# Fitting a helical minibinder to an aphid SUMO protein

A surface that sets hydrophobic side chains beside charged ones poses a chemical problem: a binder has to cover the greasy parts without cutting the polar groups off from water and leaving them unpaired. This site on small ubiquitin-related modifier 2-A-like, from the aphid Myzus persicae, is such a surface. Isoleucine, leucine and methionine lie among serines, aspartates and an arginine, largely on loops.

Target sequence: MSELCVLRILKTKKKSKMTVLEKKTPTNVDAPSSIMNRIICITVLSPDASRFLARVKMTTPLGRIMTAYCEINNIRETDVVFRFDGRRISSTDTALSFSIIDGDMIDAIHSN

Starting minibinder, 63 residues: QLFPLSKAEQELMKKYKISDQEVYNEYIKNGGGSEQIYKIAIKLLWRDKYPNAYSDYKRIKNQ

The two are predicted to dock like this:
């Protein structure tokens, strides 16, 4: 079973601290230097400037991040829009398809 | 250059004298084979070797 999606959740306004849910990731590079297996850290920025950190493979559907974000923040997924570089993200998009790299930020926009 | 670059990308390549060969090398290093990987390779190269270009790029994209 390819695992691989480690979600990290940190809710601080000032200092983003990585909270590793479980795994060390220096080693997804043991394989060839293919970006398809690379795990990256994506930050989701809330309207109040708080941050939600997630570690996902470049090919993981971003819906996994969106769902986790909504669960942690007690918000319905229908009440949140996620955007990167001004483009709306759908649940089937990936970091690969959106050209998101390690350390990039996604904006969460609450509708209500 | 292997795939079309946006206007912002072209301007930053010129401003910081970033070579097409370096971008291609990064692209191959990351597996190659698609425009998606090419666009990611540009960002990785800039982040790693041309931080000023990367900062400018992010600033432009956040407008």
């Amino acid at each position: 079973m390819s695992e691989l999606c480690v979600l990290r959740i940190l809710k601080t306004k000032k200092k983003s601290k990585m909270t590793v849910l479980e795994k060390k990731t220096p080693t997804n590079v043991d394989a060839p230097s293919s970006i398809m297996n690379r795990i990256i850290c994506i930050t989701v920025l809330s309207p109040d400037a708080s941050r939600f950190l997630a570690r996902v493979k470049m090919t993981t559907p971003l819906g996994r991040i969106m769902t986790a974000y909504c669960e942690i923040n007690n918000i319905r997924e229908t009440d949140v829009v996620f955007r990167f570089d001004g483009r709306r993200i759908s649940s089937t998009d990936t970091a690969l398809s959106f050209s998101i790299i390690d350390g990039d930020m996604i904006d969460a926009i609450h509708s209500n | 250059q292997l795939f079309p670059l946006s206007k912002a990308e072209q301007e930053l390549m010129k401003k910081y004298k970033i070579s097409d060969q370096e971008v291609y090398n990064e692209y191959i290093k990351n597996g190659g084979g698609s425009e998606q990987i090419y666009k990611i390779a540009i960002k990785l190269l800039w982040r790693d070797k041309y931080p000023n270009a990367y900062s400018d790029y992010k600033r432009i994209k956040n407008q």

All structures and outcomes here are computed predictions, and none was measured in an experiment.

At the start, the binder's helix 3 lies across the target's Ile35, Leu96, Ser99 and Ile101. Helix 2 meets target Ile35 and Arg38, while helix 4 reaches target Asp85, Ile101 and Asp104. Each design makes substitutions in the best binder so far, the incumbent, and is compared with it.

## 1. Lys39→His and Arg47→Phe

Both substitutions fall in helix 3. The binder's Lys39 only grazes target Ser99, whereas its Arg47 rests on target Ile101 and hydrogen-bonds to the backbone of target Asp102.

After these substitutions, the binder is predicted to bind more loosely, and the starting design stays. No reliable bound arrangement emerges. Phenylalanine cannot donate arginine's hydrogen bond, a plausible cost, although His39 may contribute.

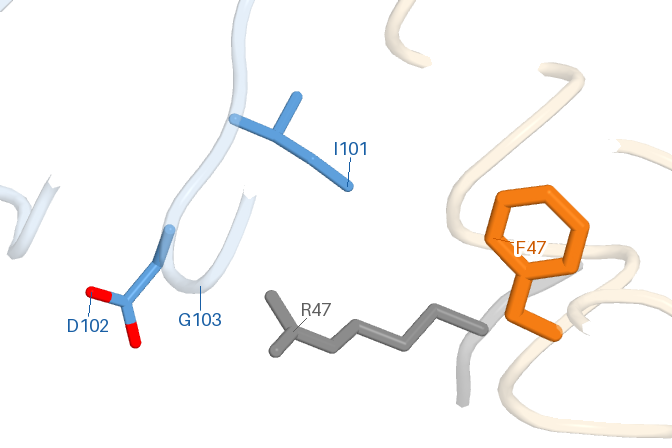
Arg47→Phe, laid onto the earlier design's pose, with the old side chain gray, the new one orange and target Ile101, Asp102 and Gly103 blue. Dashes in these pictures mark polar contacts in a single prediction; some don't hold up in repeat predictions, and the text doesn't count them.

## 2. Leu44→Tyr and Tyr54→Lys

The binder's Leu44, in helix 3, and Tyr54, in helix 4, both lean on target Ile101. Tyr54 also hydrogen-bonds to target Asp104.

If this pair is engineered into the binder, the target is expected to find it a looser partner, so neither is kept. The new contacts are uncertain. Lysine could in principle pair with aspartate, but removing one ring and adding another elsewhere may spoil the fit around Ile101.

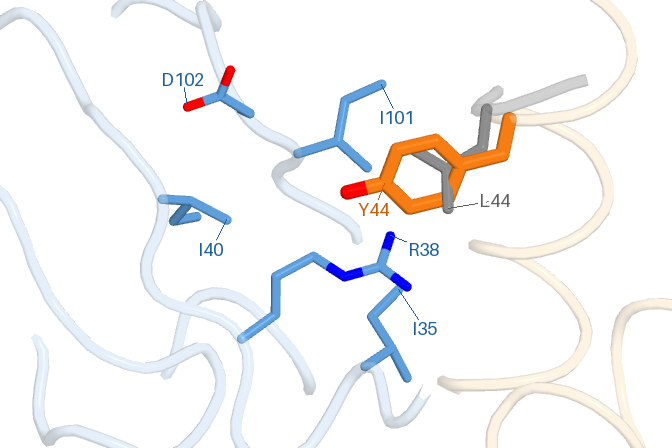
Leu44→Tyr beside the target's Ile35, Arg38, Ile40, Ile101 and Asp102.

## 3. Gln10→Glu

The binder's Gln10 sits in helix 1 and has no lasting contact with the target.

In the computed comparison, Gln10→Glu neither helps nor hurts binding appreciably, and the incumbent stands. Glu10 also makes no regular contact, so its added charge is probably too remote to matter.

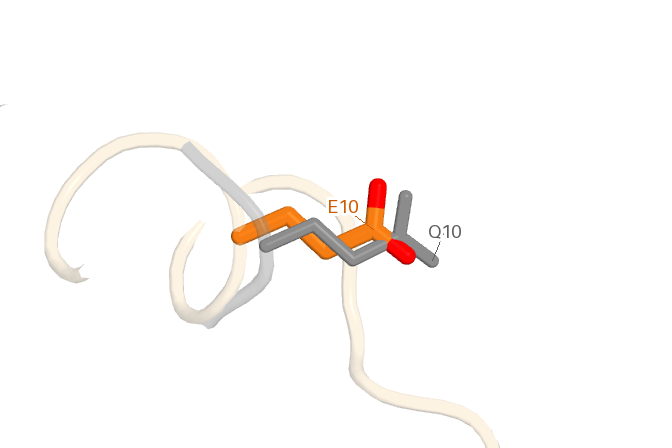
Gln10→Glu, with no target residue near enough to draw.

## 4. Gln36→Leu, Ile40→Tyr and Arg47→Asn

Along binder helix 3, Gln36 touches target Leu96, and Ile40 nestles among the target's Ile35, Met58, Leu96, Ser99 and Ile101. Binder Arg47 spans target Ile101 and the Asp102 backbone.

After these substitutions, the predicted affinity is lower, and they are dropped. The binder cannot be placed with confidence. Tyrosine may be too bulky for the hydrophobic patch, and asparagine too short to reach the backbone, but their effects cannot be separated.

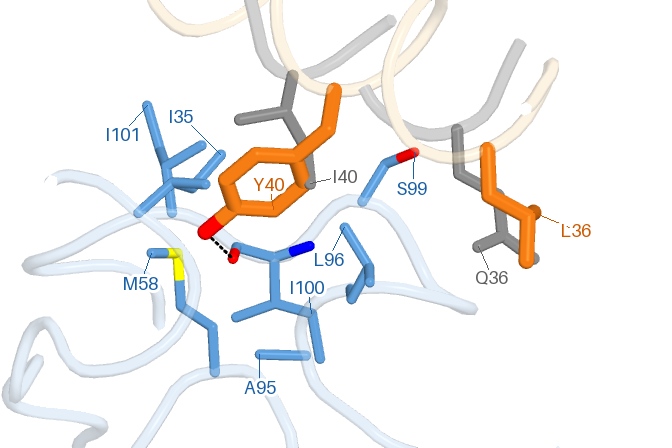
Ile40→Tyr and Gln36→Leu with target residues including Ile35, Met58, Leu96, Ser99 and Ile101.

## 5. Asn30→Glu and Lys43→Leu

Binder Asn30, in helix 2, touches target Ile35, shares a backbone hydrogen bond with it, and hydrogen-bonds to target Arg38. Binder Lys43, in helix 3, bonds to the target's Ser99 backbone, lies against Ile101 and forms a salt bridge with Asp104.

After both substitutions, the binder is predicted to bind much as before, leaving the incumbent in place. Glu30 keeps the backbone bond and forms a salt bridge with Arg38, while Leu43 rests against Ser99 and Ile101. The new ion pair may offset the loss of lysine's polar contacts.

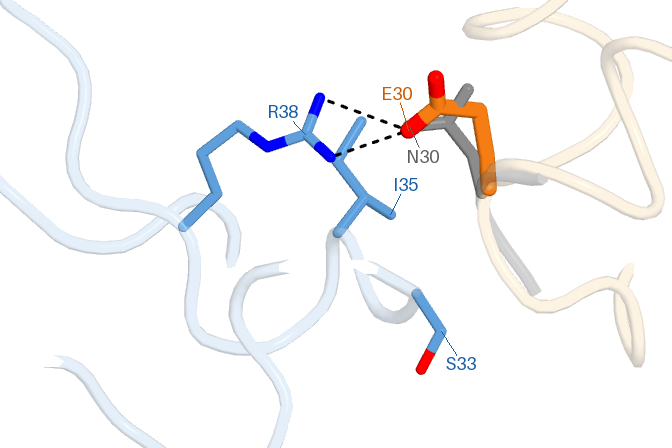
Asn30→Glu near target Ser33, Ile35 and Arg38.

## 6. Asn30→His and Arg47→Gln

Binder Asn30 engages target Ile35 and Arg38, and binder Arg47 reaches over target Ile101 to the Asp102 backbone.

With these substitutions built in, the target is predicted to find the binder a looser partner, and the pair is discarded. No dependable complex is available to explain why. Histidine may suit Arg38 poorly, or glutamine may lack arginine's reach.

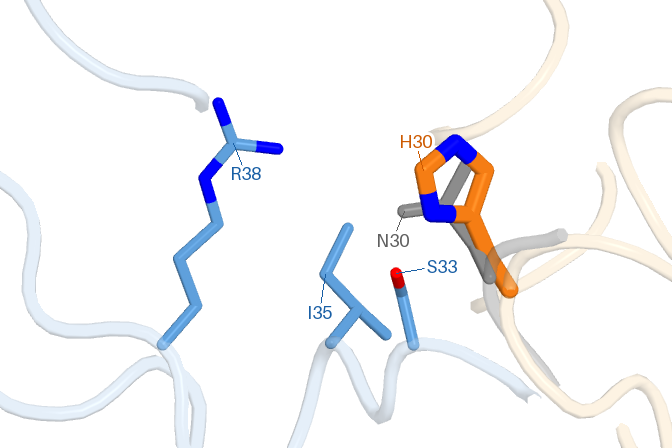
Asn30→His near target Ser33, Ile35 and Arg38.

## 7. Lys61→Val

Near the end of helix 4, binder Lys61 lies against target Asp85 without forming a salt bridge.

Evaluated by computation, Lys61→Val helps binding greatly, and this design becomes the incumbent. Val61 still touches Asp85, which now forms a salt bridge with binder Lys58. Meanwhile, binder Lys43 loses its bonds to target Ser99 and Asp104. A compact, neutral residue may leave room for a better-placed lysine to pair with the aspartate. Opposite charges that are merely close need not make a useful pair.

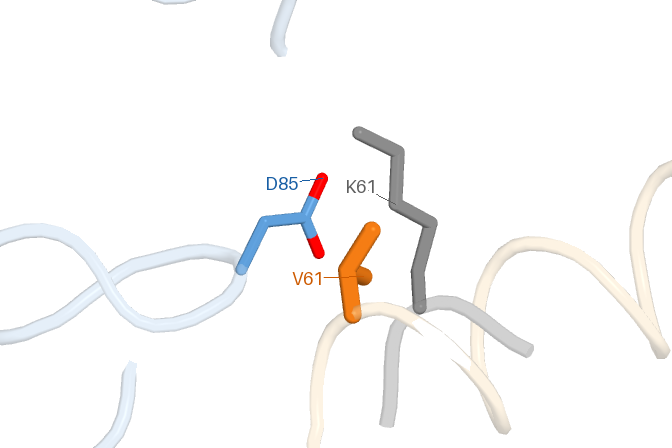
Lys61→Val beside target Asp85.

## 8. Lys39→Ile

Binder Lys39, in helix 3, makes only glancing contact with target Ser99.

After Lys39→Ile, the modelled affinity is lower, so the incumbent is unchanged. Ile39 settles against Ser99, binder Ile40 gains contact with target Leu96, and binder Lys43 recovers its bond to the Ser99 backbone. These added contacts do not explain the decline.

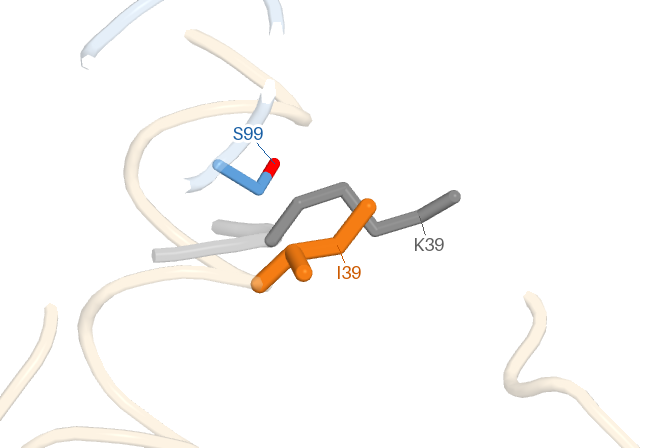
Lys39→Ile beside target Ser99.

## 9. Asn30→Leu

In the incumbent, Asn30 hydrogen-bonds to target Arg38.

After Asn30→Leu, the binder is expected to bind more loosely, and the design is set aside. Leu30 only skims the target's Ser33, Ile35 and Arg38. Leucine resembles asparagine in shape, but its side chain cannot accept a hydrogen bond, which probably accounts for the loss here.

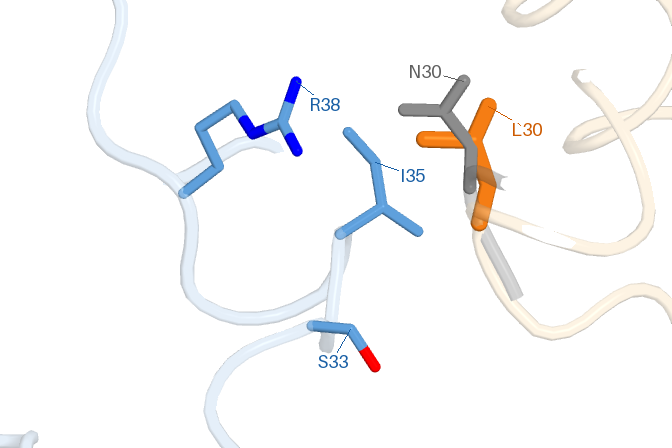
Asn30→Leu near target Ser33, Ile35 and Arg38.

## 10. Asn30→Leu and Lys39→Ile

This design combines the previous two substitutions, replacing the asparagine bonded to target Arg38 and the lysine that grazes target Ser99.

If both are engineered in, the target is predicted to find the binder a much looser partner, and the incumbent stays. Leu30 meets target Ile35, Ile39 meets Ser99, and helix 3 gains further contacts with target Leu96 and Ser99. However, binder Lys58 loses its salt bridges to target Asp85 and Asp104, suggesting that the closer fit comes at the expense of helix 4.

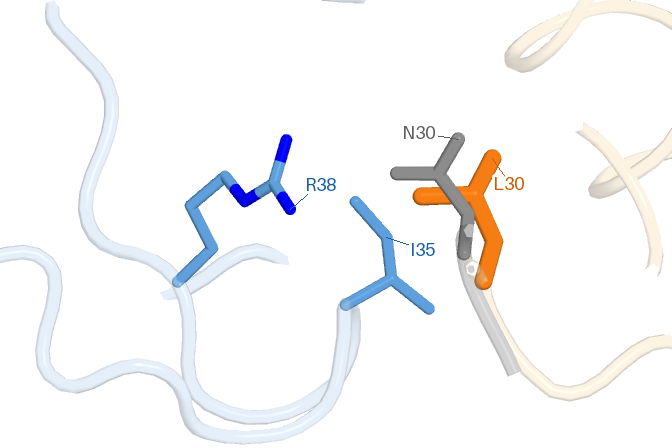
Asn30→Leu with target Ile35 and Arg38.

## 11. Lys39→Asp and Lys43→Tyr

These binder lysines sit a turn apart on helix 3, with Lys39 brushing target Ser99 and Lys43 lying on target Ile101.

By prediction, the pair hurts binding severely, and it is not kept. The binder's position is left unresolved. Removing positive charge and adding a carboxylate may be unfavorable near an aspartate-rich loop, and the tyrosine ring may crowd that loop.

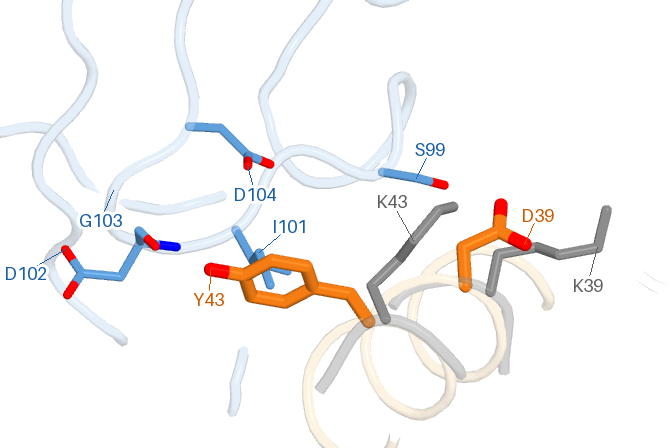
Lys43→Tyr and Lys39→Asp, laid onto the earlier design's pose, near target Ser99, Ile101, Asp102 and Asp104.

## 12. Asn62→His

Binder Asn62, in helix 4, lightly contacts the target's Asp85, Gly86 and Asp107.

After Asn62→His, the computed affinity is far lower, so asparagine stays. His62 keeps only a faint contact with Asp107, while binder Lys43 gains packing and a hydrogen bond at target Ser99. The larger ring may fit poorly beside Asp85, though such light contacts hardly explain the size of the loss.

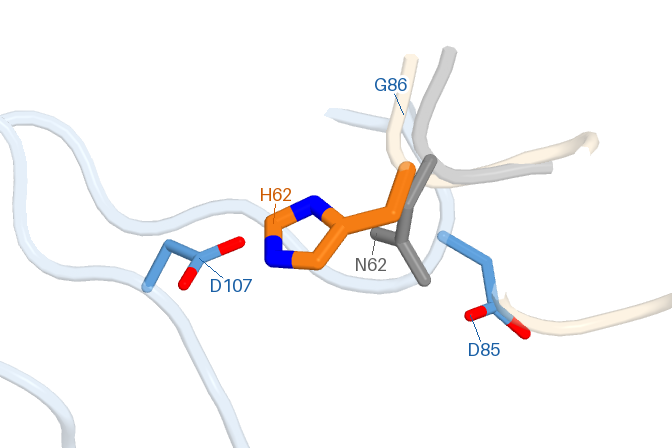
Asn62→His near target Asp85, Gly86 and Asp107.

## 13. Ile18→Val and Asn30→Leu

Binder Ile18 lies in a loop with no persistent target contact, and binder Asn30 hydrogen-bonds to target Arg38.

After these substitutions, the binder is predicted to bind much more tightly, and both enter the incumbent. Val18 stays off the interface, and Leu30 only skims it. Binder Gln36 gains a backbone hydrogen bond with target Ser99. Binder Ile37 and Ile40 gain contact with target Leu96, as Ile40 leaves target Ile35 and Met58.

Only Val18 distinguishes this from design 9, so it makes the difference, at least alongside Leu30. A smaller loop side chain may change how the helices settle together.

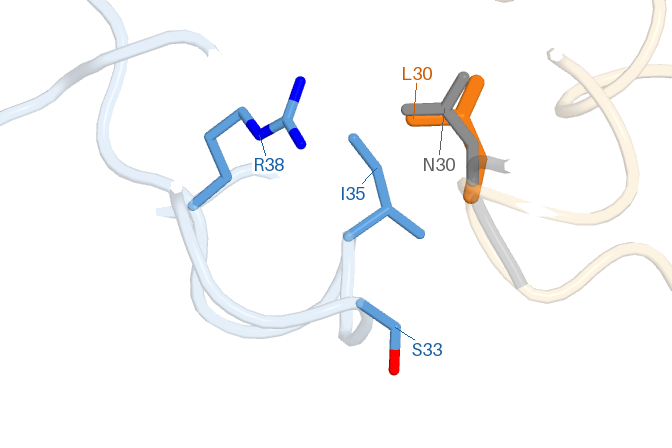
Asn30→Leu beside target Ser33, Ile35 and Arg38.

## 14. Leu30→Ile

Binder Leu30 is in marginal contact with target Ser33, Ile35 and Arg38.

If isoleucine takes its place, the target is expected to find the binder a far looser partner, and the incumbent holds. Ile30 rests on Ile35, and helix 3 gains contacts with target Met36, Met58 and Ser99. Yet binder Gln36 loses its bond to Ser99, and binder Ile37 and Ile40 leave target Leu96. Branching closer to the backbone may shift the binder out of its favorable seat.

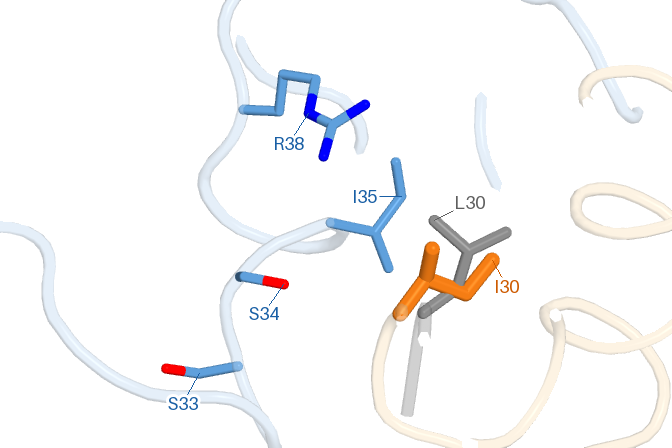
Leu30→Ile near target Ser33, Ser34, Ile35 and Arg38.

## 15. Gln1→Pro, Leu30→Asn and Lys39→Ile

The binder's terminal Gln1 has no regular target contact. Its Leu30 skims target Ser33, Ile35 and Arg38, and its Lys39 grazes target Ser99.

Evaluated together, these substitutions help predicted binding, and all are carried forward. Asn30 restores the hydrogen bond to Arg38, Ile39 lies against Ser99, and binder Ile40 regains target Ile35. Pro1 stays off the interface. The restored bond is a plausible contributor, but no substitution is isolated, and Ile39 was unfavorable in an earlier background.

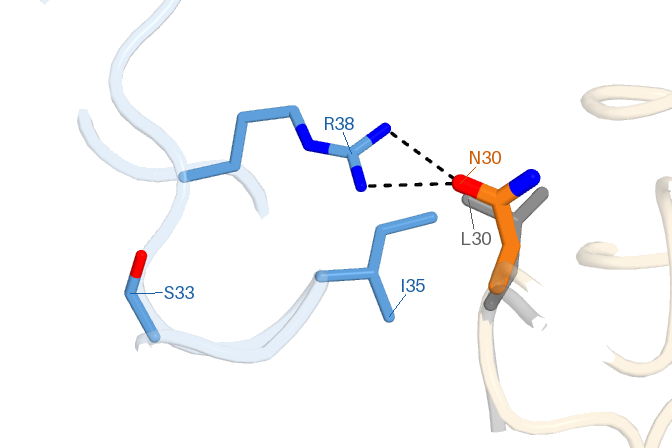
Leu30→Asn near target Ser33, Ile35 and Arg38.

## 16. Asn30→Gln, Lys43→Leu and Asn62→Arg

Each of these binder residues hydrogen-bonds to the target: Asn30 to Arg38, Lys43 to the Ser99 backbone, and Asn62, by now, to Asp85. Lys43 also touches target Ile101.

After these substitutions, the predicted affinity is much lower, and none is retained. No convincing complex forms in the model. Leucine cannot make lysine's bond, and the longer glutamine and arginine may overshoot partners that asparagine reaches comfortably.

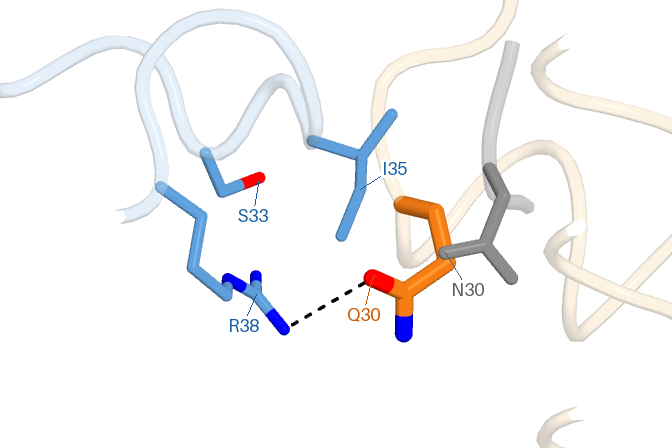
Asn30→Gln near target Ser33, Ile35 and Arg38.

## 17. Ile37→Leu and Lys43→Tyr

In helix 3, binder Ile37 contacts target Ile35 and Leu96, while binder Lys43 engages the target's Ser99 backbone and Ile101.

After this pair, the binder is expected to bind far more loosely, so the incumbent remains. Its placement is too uncertain to assign contacts. Design 11 also carried Tyr43 and fared similarly, which casts suspicion on the ring, although neither design tests it alone.

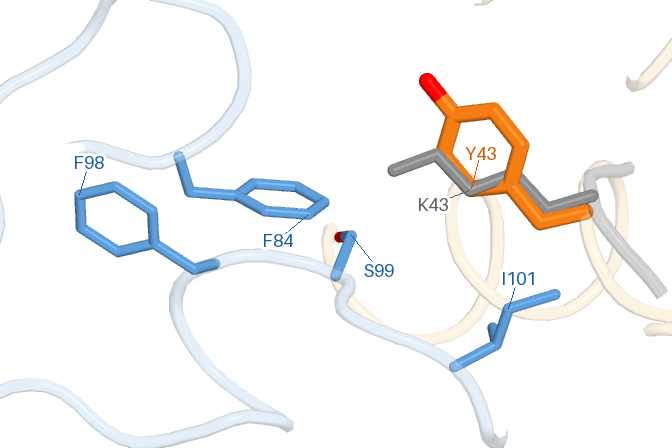
Lys43→Tyr, laid onto the earlier design's pose, near target Phe84, Phe98, Ser99 and Ile101.

## 18. Asn30→Leu, Lys43→Arg and Asp56→Glu

Binder Asn30 bonds to target Arg38, and binder Lys43 bonds to the target's Ser99 backbone while touching Ile101. Asp56, in binder helix 4, has no sustained target contact.

With all three engineered in, the target is predicted to find a much looser partner, and they are dropped. Leu30 makes only faint contacts, and Arg43 keeps Ile101 without the hydrogen bond. Glu56 stays off the interface. Elsewhere, helix 3 trades contacts with target Ser99 and Ile35 for others with Leu96 and Met58. The loosened hold on Ser99 and Arg38 may explain the decline.

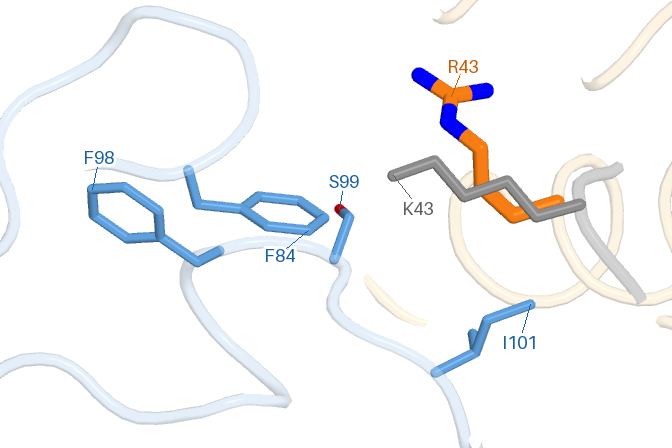
Lys43→Arg near target Phe84, Phe98, Ser99 and Ile101.

## 19. Asn30→Thr and Val61→Arg

Binder Asn30 hydrogen-bonds to target Arg38, and binder Val61 rests against target Asp85.

In the computed evaluation, these substitutions hurt binding greatly, and the incumbent stands. No trustworthy bound structure results. Threonine may fall short of Arg38, and Arg61 may compete with binder Lys58 near Asp85, as the original lysine perhaps did.

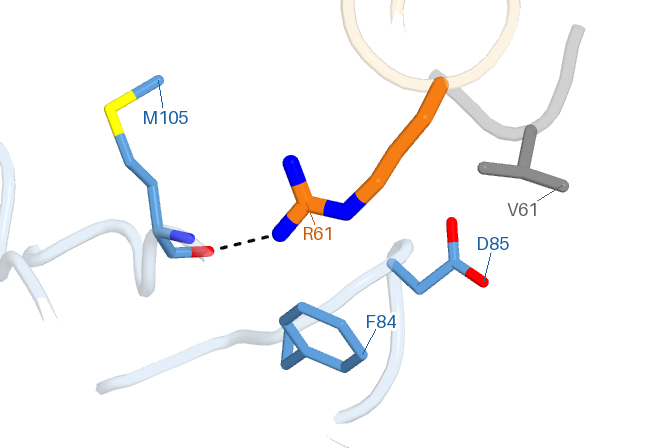
Val61→Arg near target Phe84, Asp85 and Met105.

## What this target wants from a binder

The best design overall is design 15: PLFPLSKAEQELMKKYKVSDQEVYNEYIKNGGGSEQIYIIAIKLLWRDKYPNAYSDYKRIVNQ

It carries Gln1→Pro, Ile18→Val, Lys39→Ile and Lys61→Val. Its predicted binding is far better than that of the starting design, and its interface is modelled with confidence.

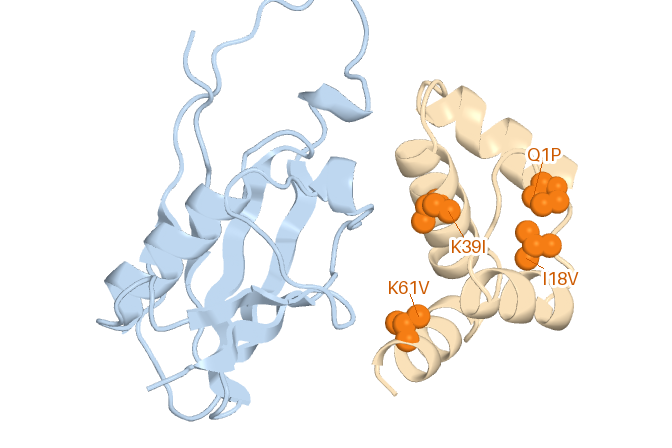
The whole final complex, with the target pale blue, the binder pale orange and side chains that differ from the start as orange spheres.

The predictions favor an aliphatic center on helix 3. The binder's Ile37 and Ile40 cover target Ile35 and Leu96, while its Ile40, Lys43, Leu44 and Arg47 join Tyr54 around target Ile101. Binder Gln36 touches target Ser97 and makes a backbone hydrogen bond with target Ser99. Binder Ile39 also meets that serine, though its own benefit is unproven.

Around this center, they favor polar side chains of suitable length. The binder's long Lys43 and Arg47 reach the target backbone at Ser99 and Asp102, its short Asn30 and Asn62 meet target Arg38 and Asp85, and its Tyr54 bonds to target Asp104. Binder Lys58 pairs with target Asp85 and Asp104, apparently helped by a small, neutral neighbor at position 61. Position 30 allows some alternatives in combination with other changes, and valine at binder position 18 appears to help from outside the interface.

The predictions disfavor histidine at binder position 62, isoleucine at 30 and a long cation at 61. Less certainly, because those substitutions came in groups, they also disfavor tyrosine at 40, 43 or 44 and the replacement of Arg47. Above all, they favor keeping the central packing and the surrounding polar bonds together, since extra hydrophobic contact in one place can come with lost bonds in another.